Student: What is the target, and where does the binder sit?

Tutor: It is bacterial precorrin-2 dehydrogenase. The binder, a nanobody, sits on a largely helical surface rich in lysine and arginine.

Student: Here is the target sequence: MRYYPVFLDVMGKHCLVIGGGKVGTRKAKMLFRCGAIVTAVSPVFSETLTTFAEQHPLILKKKEYDRSDIEAAFIVVATTDDKALNLRIKNDAETLNILCNISDQPEESDFLVPSVVSRGDLSIAISTNGKSPALAKKLRQDLEKEFGSEYAEFLSLMGNLREKLLHESHDPDTHRTIFEDLIQKGLLDLIRKGNTAKVDSLLYEATGKAYRMSDLIFDSQSKS

And the starting nanobody, numbered sequentially rather than by an antibody scheme: QVQLQESGGGLVQAGGSLRLSCAASGRNIYSFDMGWFRQAPGKEREFVAAVERYGSWTYYADSVKGRFTISRDNAKNTVFLQMNSLKPEDTAVYYCAGTDDGFLVLKPSDADYWGKGTQVTVSS

The predicted pose of the binder on its target:
């Protein structure tokens, strides 16, 4: 296995995107959504990225790439259509010990950016290691059908329930059993069906307390 | 394949309000950036509003800022356009649009999927 699968924490880290086209726009937006401090460097930027940067603190540097642009970066993503330039960026990053991804060139990249299915706090990353983008797309679509909105609601509920249980009791083995029991007894399916009364009943059965689905889900959604 | 179907159009007097809905079917729109466009007779289709897949970021054409609000309900697989303080120049066919490649839908070429449109007519 060539690639070590990880979820990288980029919150508050300086991430550089070189290139301002469609690919660069997608990469910059996703890094920003993960909480990175994003700078994009390109002589030309798409209207979409320009509009995004007008409303969000994403930094656009309208210029040709220079090595000094990446010196403080945590990671660099090269997205230009100039293969020689992308390889120069990779070489500069390597000499600076900065991890570099070159879009559509996995053999030259230090890391891959996979297809992702997201449902709130649930993330599923799909990689074919560059061998079949068509298969990765199909698998993403299949997983999108299998994992619906109930997973986002479930994870929000479980996270808020965990916090409430910790404030009222400090028995981690009992708490773990409660969470496993909720999963095994079909909490996800009840949420998917929208059966709030049965969700509340299952919560009472598992915890001995009158927790309510509406309180556990809507409170967490107010912070996103 | 996703199918988009708009509803909620109609005739309204200037200063009035309408709420457009765009129901999606065939696929879950969780991974879609969505938008609204409009086309008046004899004019090109123009951008109205966009919302990103998680609903946190919204974008508006200058002509509708402060009057129109885009929102989405991913659990109902639906996007909305609340239109307040309507003017006769808002008269157009309104189209729902979307893309699943992660780009915002700010111009017609950004959209992979289109609805059939709903007529909005604002009388003076």
């Amino acid at each position: 296995m060539r690639y070590y699968p990880v979820f990288l924490d980029v919150m508050g880290k300086h991430c550089l995107v070189i290139g301002g086209g469609k690919v660069g726009t997608r990469k910059a937006k996703m890094l920003f959504r993960c909480g990175a401090i994003v700078t994009a460097v390109s002589p030309v930027f798409s209207e979409t990225l320009t509009t995004f940067a007008e409303q969000h603190p994403l930094i656009l540097k309208k210029k040709e790439y220079d090595r000094s642009d990446i010196e403080a970066a945590f990671i660099v993503v090269a997205t230009t259509d100039d293969k020689a330039l992308n390889l120069r960026i990779k070489n500069d990053a390597e000499t600076l010990n900065i991890l570099c991804n070159i879009s559509d060139q996995p053999e030259e990249s230090d890391f891959l950016v996979p297809s992702v299915v997201s449902r709130g706090d649930l993330s599923i990353a799909i990689s074919t290691n560059g061998k079949s983008p068509a298969l990765a797309k199909k698998l993403r679509q299949d997983l999108e059908k299998e994992f619906g909105s109930e997973y986002a609601e479930f994870l929000s509920l479980m996270g808020n329930l965990r916090e409430k249980l910790l404030h009222e009791s400090h028995d981690p083995d009992t708490h773990r059993t409660i969470f496993e029991d909720l999963i095994q007894k079909g909490l996800l399916d009840l949420i998917r069906k929208g059966n709030t009364a049965k969700v509340d009943s299952l919560l009472y059965e598992a915890t001995g307390k009158a927790y309510r689905m509406s309180d556990l889900i809507f409170d967490s959604q107010s912070k996103s | 394949q996703v199918q988009l179907q708009e509803s909620g159009g109609g005739l309204v007097q200037a200063g009035g309000s309408l709420r457009l809905s765009c129901a999606a079917s065939g696929r879950n729109i969780y991974s879609f950036d969505m938008g609204w466009f409009r086309q008046a007779p004899g004019k090109e289709r123009e951008f109205v509003a966009a919302v990103e897949r998680y609903g946190s970021w919204t974008y508006y054409a200058d002509s509708v800022k402060g009057r129109f609000t885009i929102s989405r309900d991913n659990a109902k697989n639906t996007v909305f356009l609340q239109m307040n303080s309507l003017k006769p120049e808002d008269t157009a066919v309104y189209y729902c649009a979307g893309t699943d490649d992660g780009f915002l839908v700010l111009k017609p070429s950004d959209a992979d999927y289109w609805g059939k449109g709903t007529q909005v007519t604002v009388s003076s």

Tutor: Every structure and outcome here is computed, not measured. Each mutant is built from, and compared with, the best so far, called the working design.

Student: Is the Phe103→Tyr mutant predicted to be a poorer binder than the starting design?

Tutor: No, a far better one, and it becomes the working design. In CDR3, Phe103 packs against target Lys22 and Arg26. Tyrosine lies against Lys22, Thr25 and Thr48, hydrogen-bonding to the last. The added hydroxyl may help seat the loop, since binder Asp101 also gains a salt bridge to target Lys22.

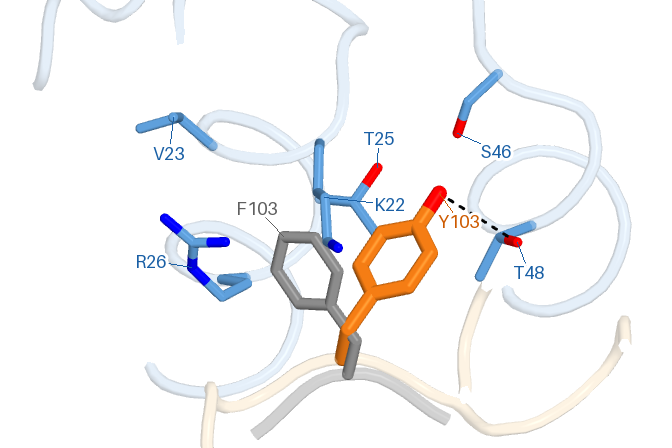
Phe103→Tyr near target Lys22, Thr25 and Thr48, with the old side chain gray, the new orange and target residues blue. Only one of the repeated predictions is pictured each time, with dashes for its possible hydrogen bonds; the discussion ignores those that don't recur across predictions.

Student: How does Tyr54→Thr/Asp100→Tyr alter the predicted interaction?

Tutor: It is greatly diminished, with no reliable pose. The pair removes a CDR2 ring lying against target Met30 and Arg33, and a CDR3 salt bridge to Arg140. Either loss could matter.

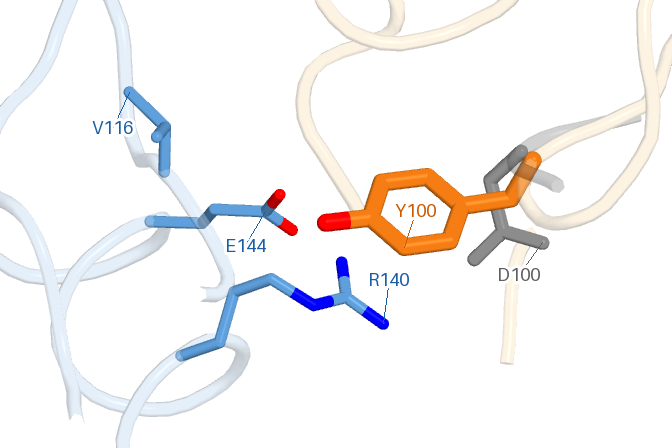
Asp100→Tyr overlaid on the earlier pose, near target Arg140 and Glu144.

Student: Is predicted binding enhanced by Tyr30→Ser/Trp57→Phe/Tyr59→Lys/Asp100→Asn?

Tutor: No, sharply diminished, and the placement is uncertain. CDR1's Tyr30 normally rests on target Arg119, while CDR2's Trp57 and Tyr59 cover the patch around Phe32, Phe52 and His56. Aromatic surface and Asp100's charge are lost together, so no single cause emerges.

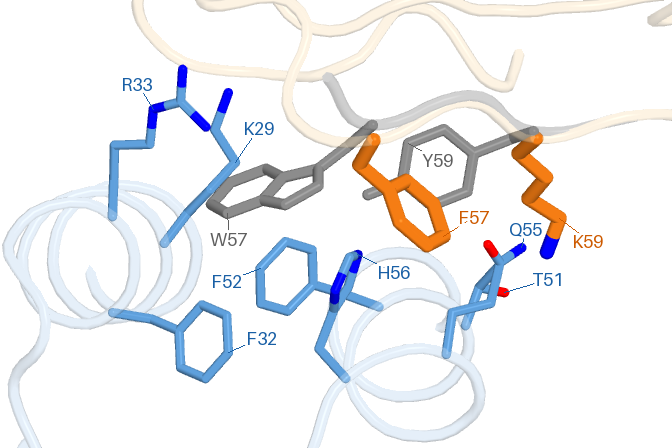
Trp57→Phe/Tyr59→Lys overlaid on the earlier pose, near target Phe32, Phe52 and His56.

Student: Is Leu104→Tyr expected to be a poorer binder than the working design?

Tutor: Yes, far poorer, without a dependable pose. This CDR3 leucine nestles among target Lys29, Thr48 and Phe52, where a longer, rigid ring may fit awkwardly.

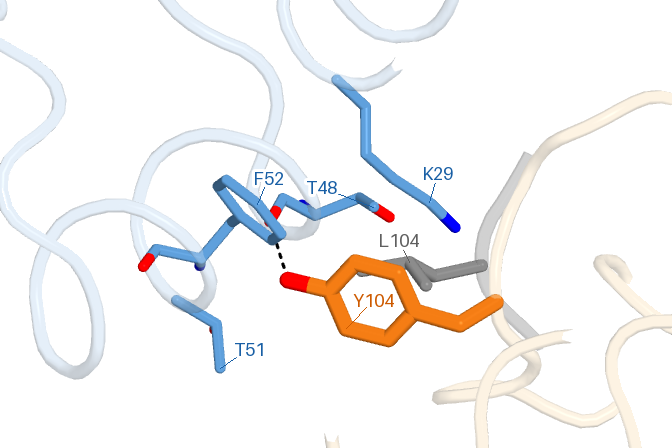
Leu104→Tyr near target Lys29, Thr48 and Phe52.

Student: What does Arg27→Gln/Asp101→Gln do to the modelled interaction?

Tutor: It is diminished. CDR1's Arg27 sits near a like charge, target Arg140, but pairs with Glu144; Asp101 pairs with Lys22. The neutral glutamines only graze the target, and losing those salt bridges probably outweighs any relief from repulsion.

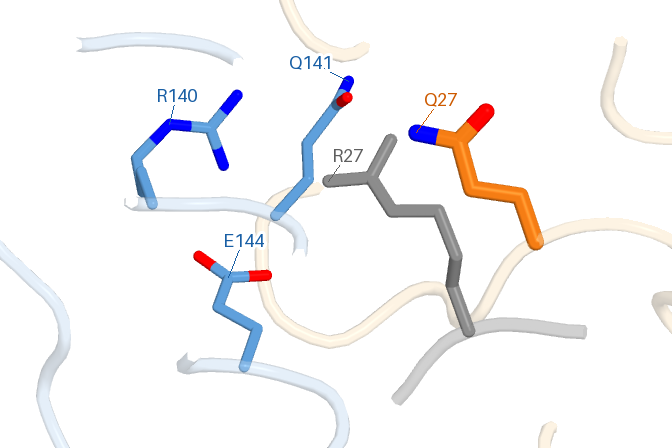
Arg27→Gln near target Arg140, Gln141 and Glu144.

Student: Does Ser56→Gly enhance predicted binding?

Tutor: No, it greatly diminishes it. This CDR2 serine hydrogen-bonds to target Arg33, whereas glycine makes no lasting contact. Binder Tyr54 and Trp57 also lose their packing on Arg33, suggesting that serine helps organize the loop around it.

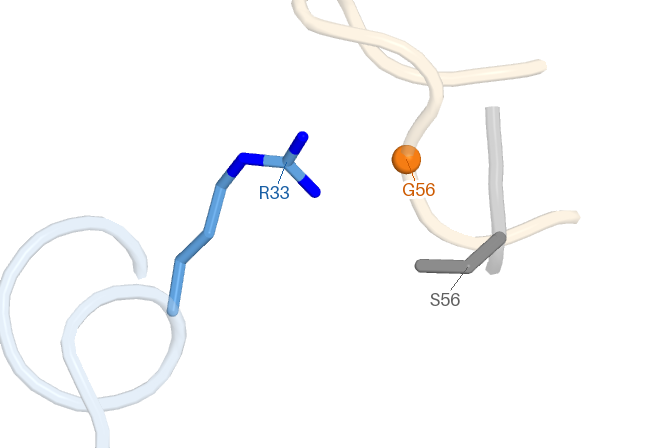
Ser56→Gly beside target Arg33.

Student: Is Glu52→Gln/Trp57→Tyr a poorer binder in the predictions?

Tutor: Yes, far poorer, with no trustworthy placement. Glutamine cannot keep Glu52's salt bridge from CDR2 to target Arg33, and tyrosine offers less surface than tryptophan to Phe32 and Phe52. Their effects cannot be separated.

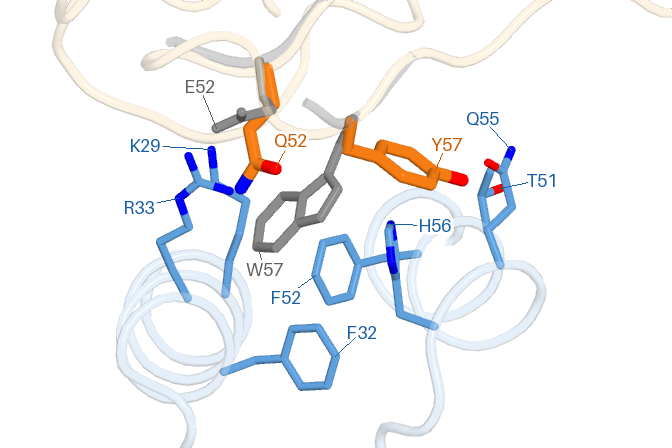
Trp57→Tyr/Glu52→Gln overlaid on the earlier pose, near target Phe32, Arg33 and Phe52.

Student: How does Asp33→Gln/Tyr59→Glu change the computed interaction?

Tutor: It is greatly diminished, and the pose is unresolved. CDR1's Asp33 gives up the charge that pairs with target Lys29. Position 59 loses the tyrosine that packs against Gln55 and hydrogen-bonds to His56. Either could be responsible.

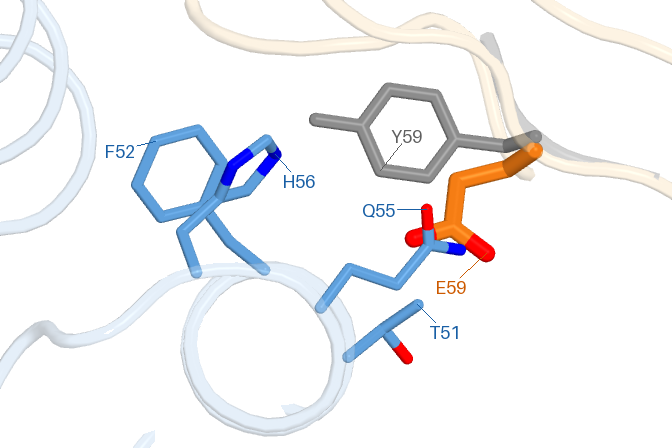
Tyr59→Glu overlaid on the earlier pose, near target Gln55 and His56.

Student: Is binding expected to improve with Arg27→Met/Ser56→Val/Tyr59→Gln/Gly102→Arg?

Tutor: No, it falls steeply, leaving no credible pose. The first three replace the partners of target Glu144, Arg33 and His56. CDR3's Gly102 only brushes target Arg26 and Lys29, where another positive charge could be repelled.

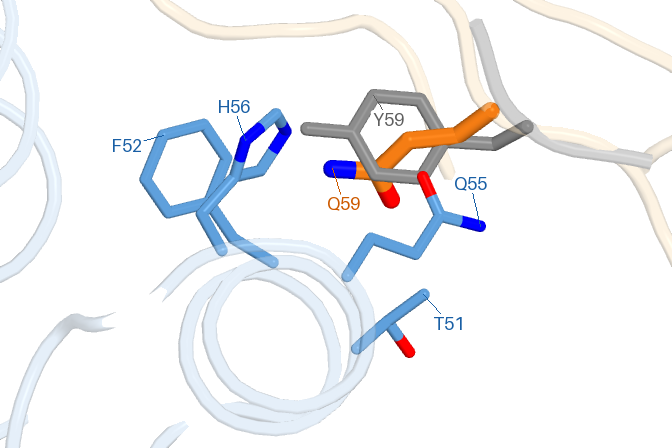
Tyr59→Gln near target Gln55 and His56.

Student: Is Ser31→Asp/Gly102→Asp predicted to be a poorer binder?

Tutor: No, a better one, and both replacements carry forward. In CDR1, Asp31 trades serine's hydrogen bond to target Glu144 for a salt bridge to Arg119, though Glu144 remains uncomfortably close. Asp102 pairs with target Lys29 and Arg33, while binder Asp33 loses its bridge to Lys29. Matching the basic surface plausibly explains the joint gain.

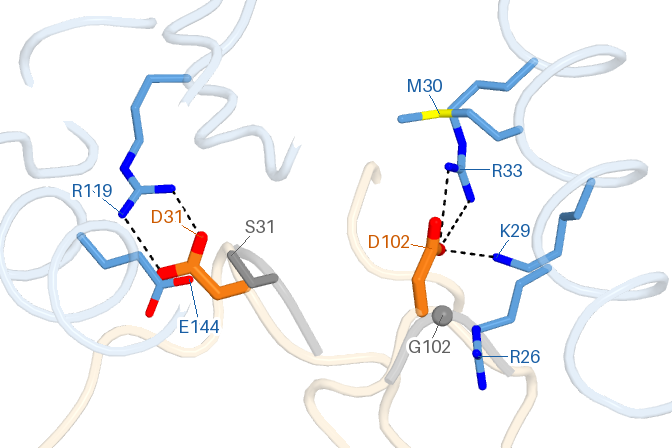
Gly102→Asp/Ser31→Asp near target Lys29, Arg33, Arg119 and Glu144.

Student: How does Tyr54→Ile affect the predicted interaction?

Tutor: It is diminished. Tyrosine spans target Arg33 and Ser118, while isoleucine retains only Arg33. The shorter side chain seems to lack the reach.

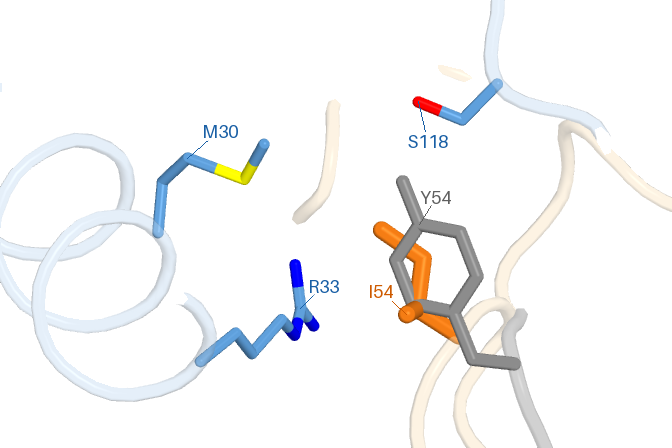
Tyr54→Ile near target Met30, Arg33 and Ser118.

Student: Is modelled binding enhanced by Ile29→Val/Phe32→Leu/Gly55→Val/Lys107→Gln?

Tutor: Yes, enhanced, and this becomes the working design. CDR1 positions 29 and 32 make no persistent target contact before or after. In CDR2, Val55 adds packing against target Arg33. In CDR3, Gln107 hydrogen-bonds to Glu47, which lysine scarcely reached. Both may help, but neither is isolated. The gain comes even though binder Tyr103 loses its hydrogen bond to Thr48.

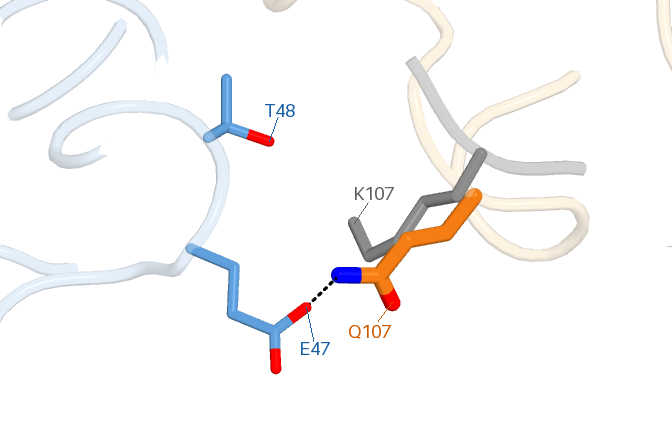
Lys107→Gln near target Glu47 and Thr48.

Student: Is Asn28→Gln/Arg53→Gln/Asp101→Ser/Leu104→Tyr expected to bind more poorly?

Tutor: Yes, far more poorly. Gln28 gains a hydrogen bond to target Glu144's backbone, and position 53 stays peripheral, but Ser101 forfeits the Lys22 salt bridge. Tyr104 does pack against target Lys29, Thr48 and Phe52 here, yet it fared badly alone and remains a suspect.

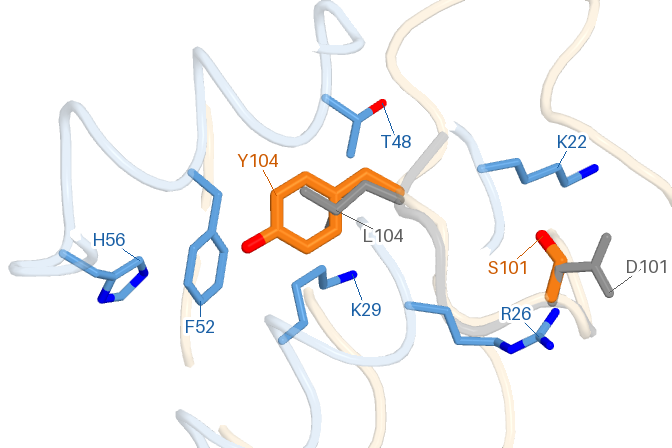
Leu104→Tyr/Asp101→Ser near target Lys22, Arg26, Lys29 and Phe52.

Student: How does Asn28→Asp/Asp31→Glu/Leu104→Ile/Gln107→Gly alter the computed interaction?

Tutor: It is greatly diminished. Asp28 joins Glu31 in pairing with target Arg119, and Ile104 shifts from Lys29 toward Phe52. Gly107 loses the Glu47 hydrogen bond, and binder Asp100 parts from target Arg140. With gains as well as losses, the contacts do not fully explain the drop.

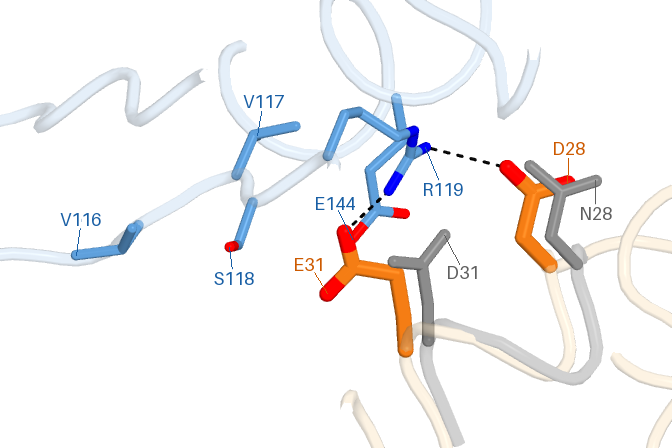
Asp31→Glu/Asn28→Asp near target Arg119 and Glu144.

Student: Is predicted binding enhanced by Tyr59→Asn/Leu104→Pro?

Tutor: No, essentially unaltered, so the working design stands. Asparagine loses tyrosine's packing on target Phe52 but keeps the Gln55 contact and His56 hydrogen bond. Compact proline retains leucine's partners and adds Thr25 and Phe52. The changes may offset each other.

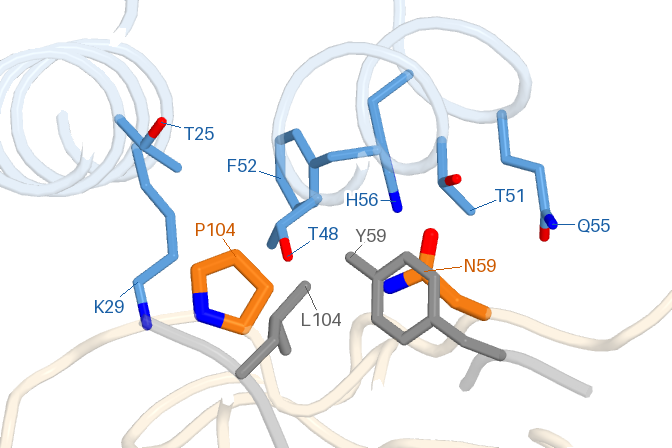
Leu104→Pro/Tyr59→Asn near target Thr25, Phe52, Gln55 and His56.

Student: Is Gly26→Arg/Asp31→Phe/Asp102→Asn/Gln107→Arg predicted to be a poorer binder?

Tutor: Yes, far poorer, with no convincing pose. It removes acids paired with target Arg119, Lys29 and Arg33, replaces Glu47's partner, and puts arginine at a position near Lys145. The overall shift toward positive charge probably suits this surface badly.

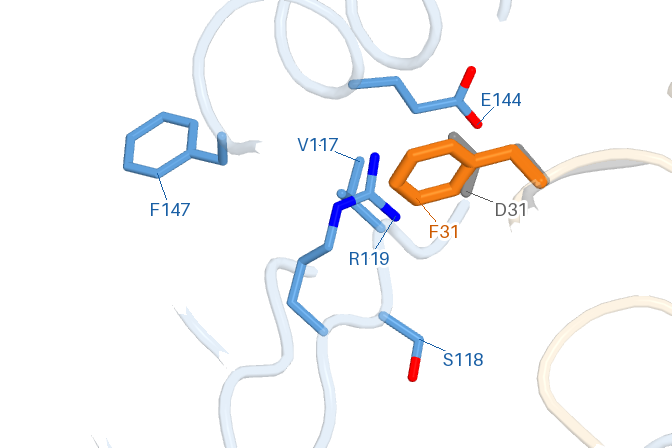
Asp31→Phe overlaid on the earlier pose, near target Arg119 and Glu144.

Student: Which design is best overall?

Tutor: The one carrying Phe103→Tyr, Ser31→Asp/Gly102→Asp and Ile29→Val/Phe32→Leu/Gly55→Val/Lys107→Gln. It is predicted to bind far better than the start, with a confidently modelled interface.

Its sequence is: QVQLQESGGGLVQAGGSLRLSCAASGRNVYDLDMGWFRQAPGKEREFVAAVERYVSWTYYADSVKGRFTISRDNAKNTVFLQMNSLKPEDTAVYYCAGTDDDYLVLQPSDADYWGKGTQVTVSS

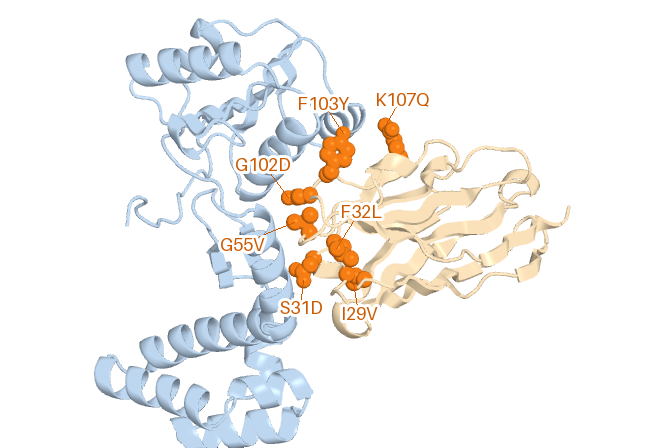
The final complex, with the target pale blue, the binder pale orange and side chains that differ from the start as orange spheres.

Student: What does this target want from a binder?

Tutor: The predictions favor well-placed acids: binder Asp31 facing target Arg119, Glu52 and Asp102 facing Lys29 and Arg33, Asp100 facing Lys137 and Arg140, and Asp101 facing Lys22. Binder Arg27 supplies the opposite charge for target Glu144, and Gln107 a hydrogen bond for Glu47. Most of this evidence comes from combined replacements.

Single replacements support tyrosine at binder positions 103 and 54, serine at 56 and leucine over tyrosine at 104. Binder Trp57 covers the target's aromatic patch, Val55 rests on Arg33, and Leu106 on Thr48 and Thr51. Position 59 appears to suit a hydrogen-bond partner for His56, not necessarily a ring.

The predictions argue against stripping the paired acids, adding positive charge near the basic helices, shrinking positions 54, 56 or 57, and placing a bulky ring at 104.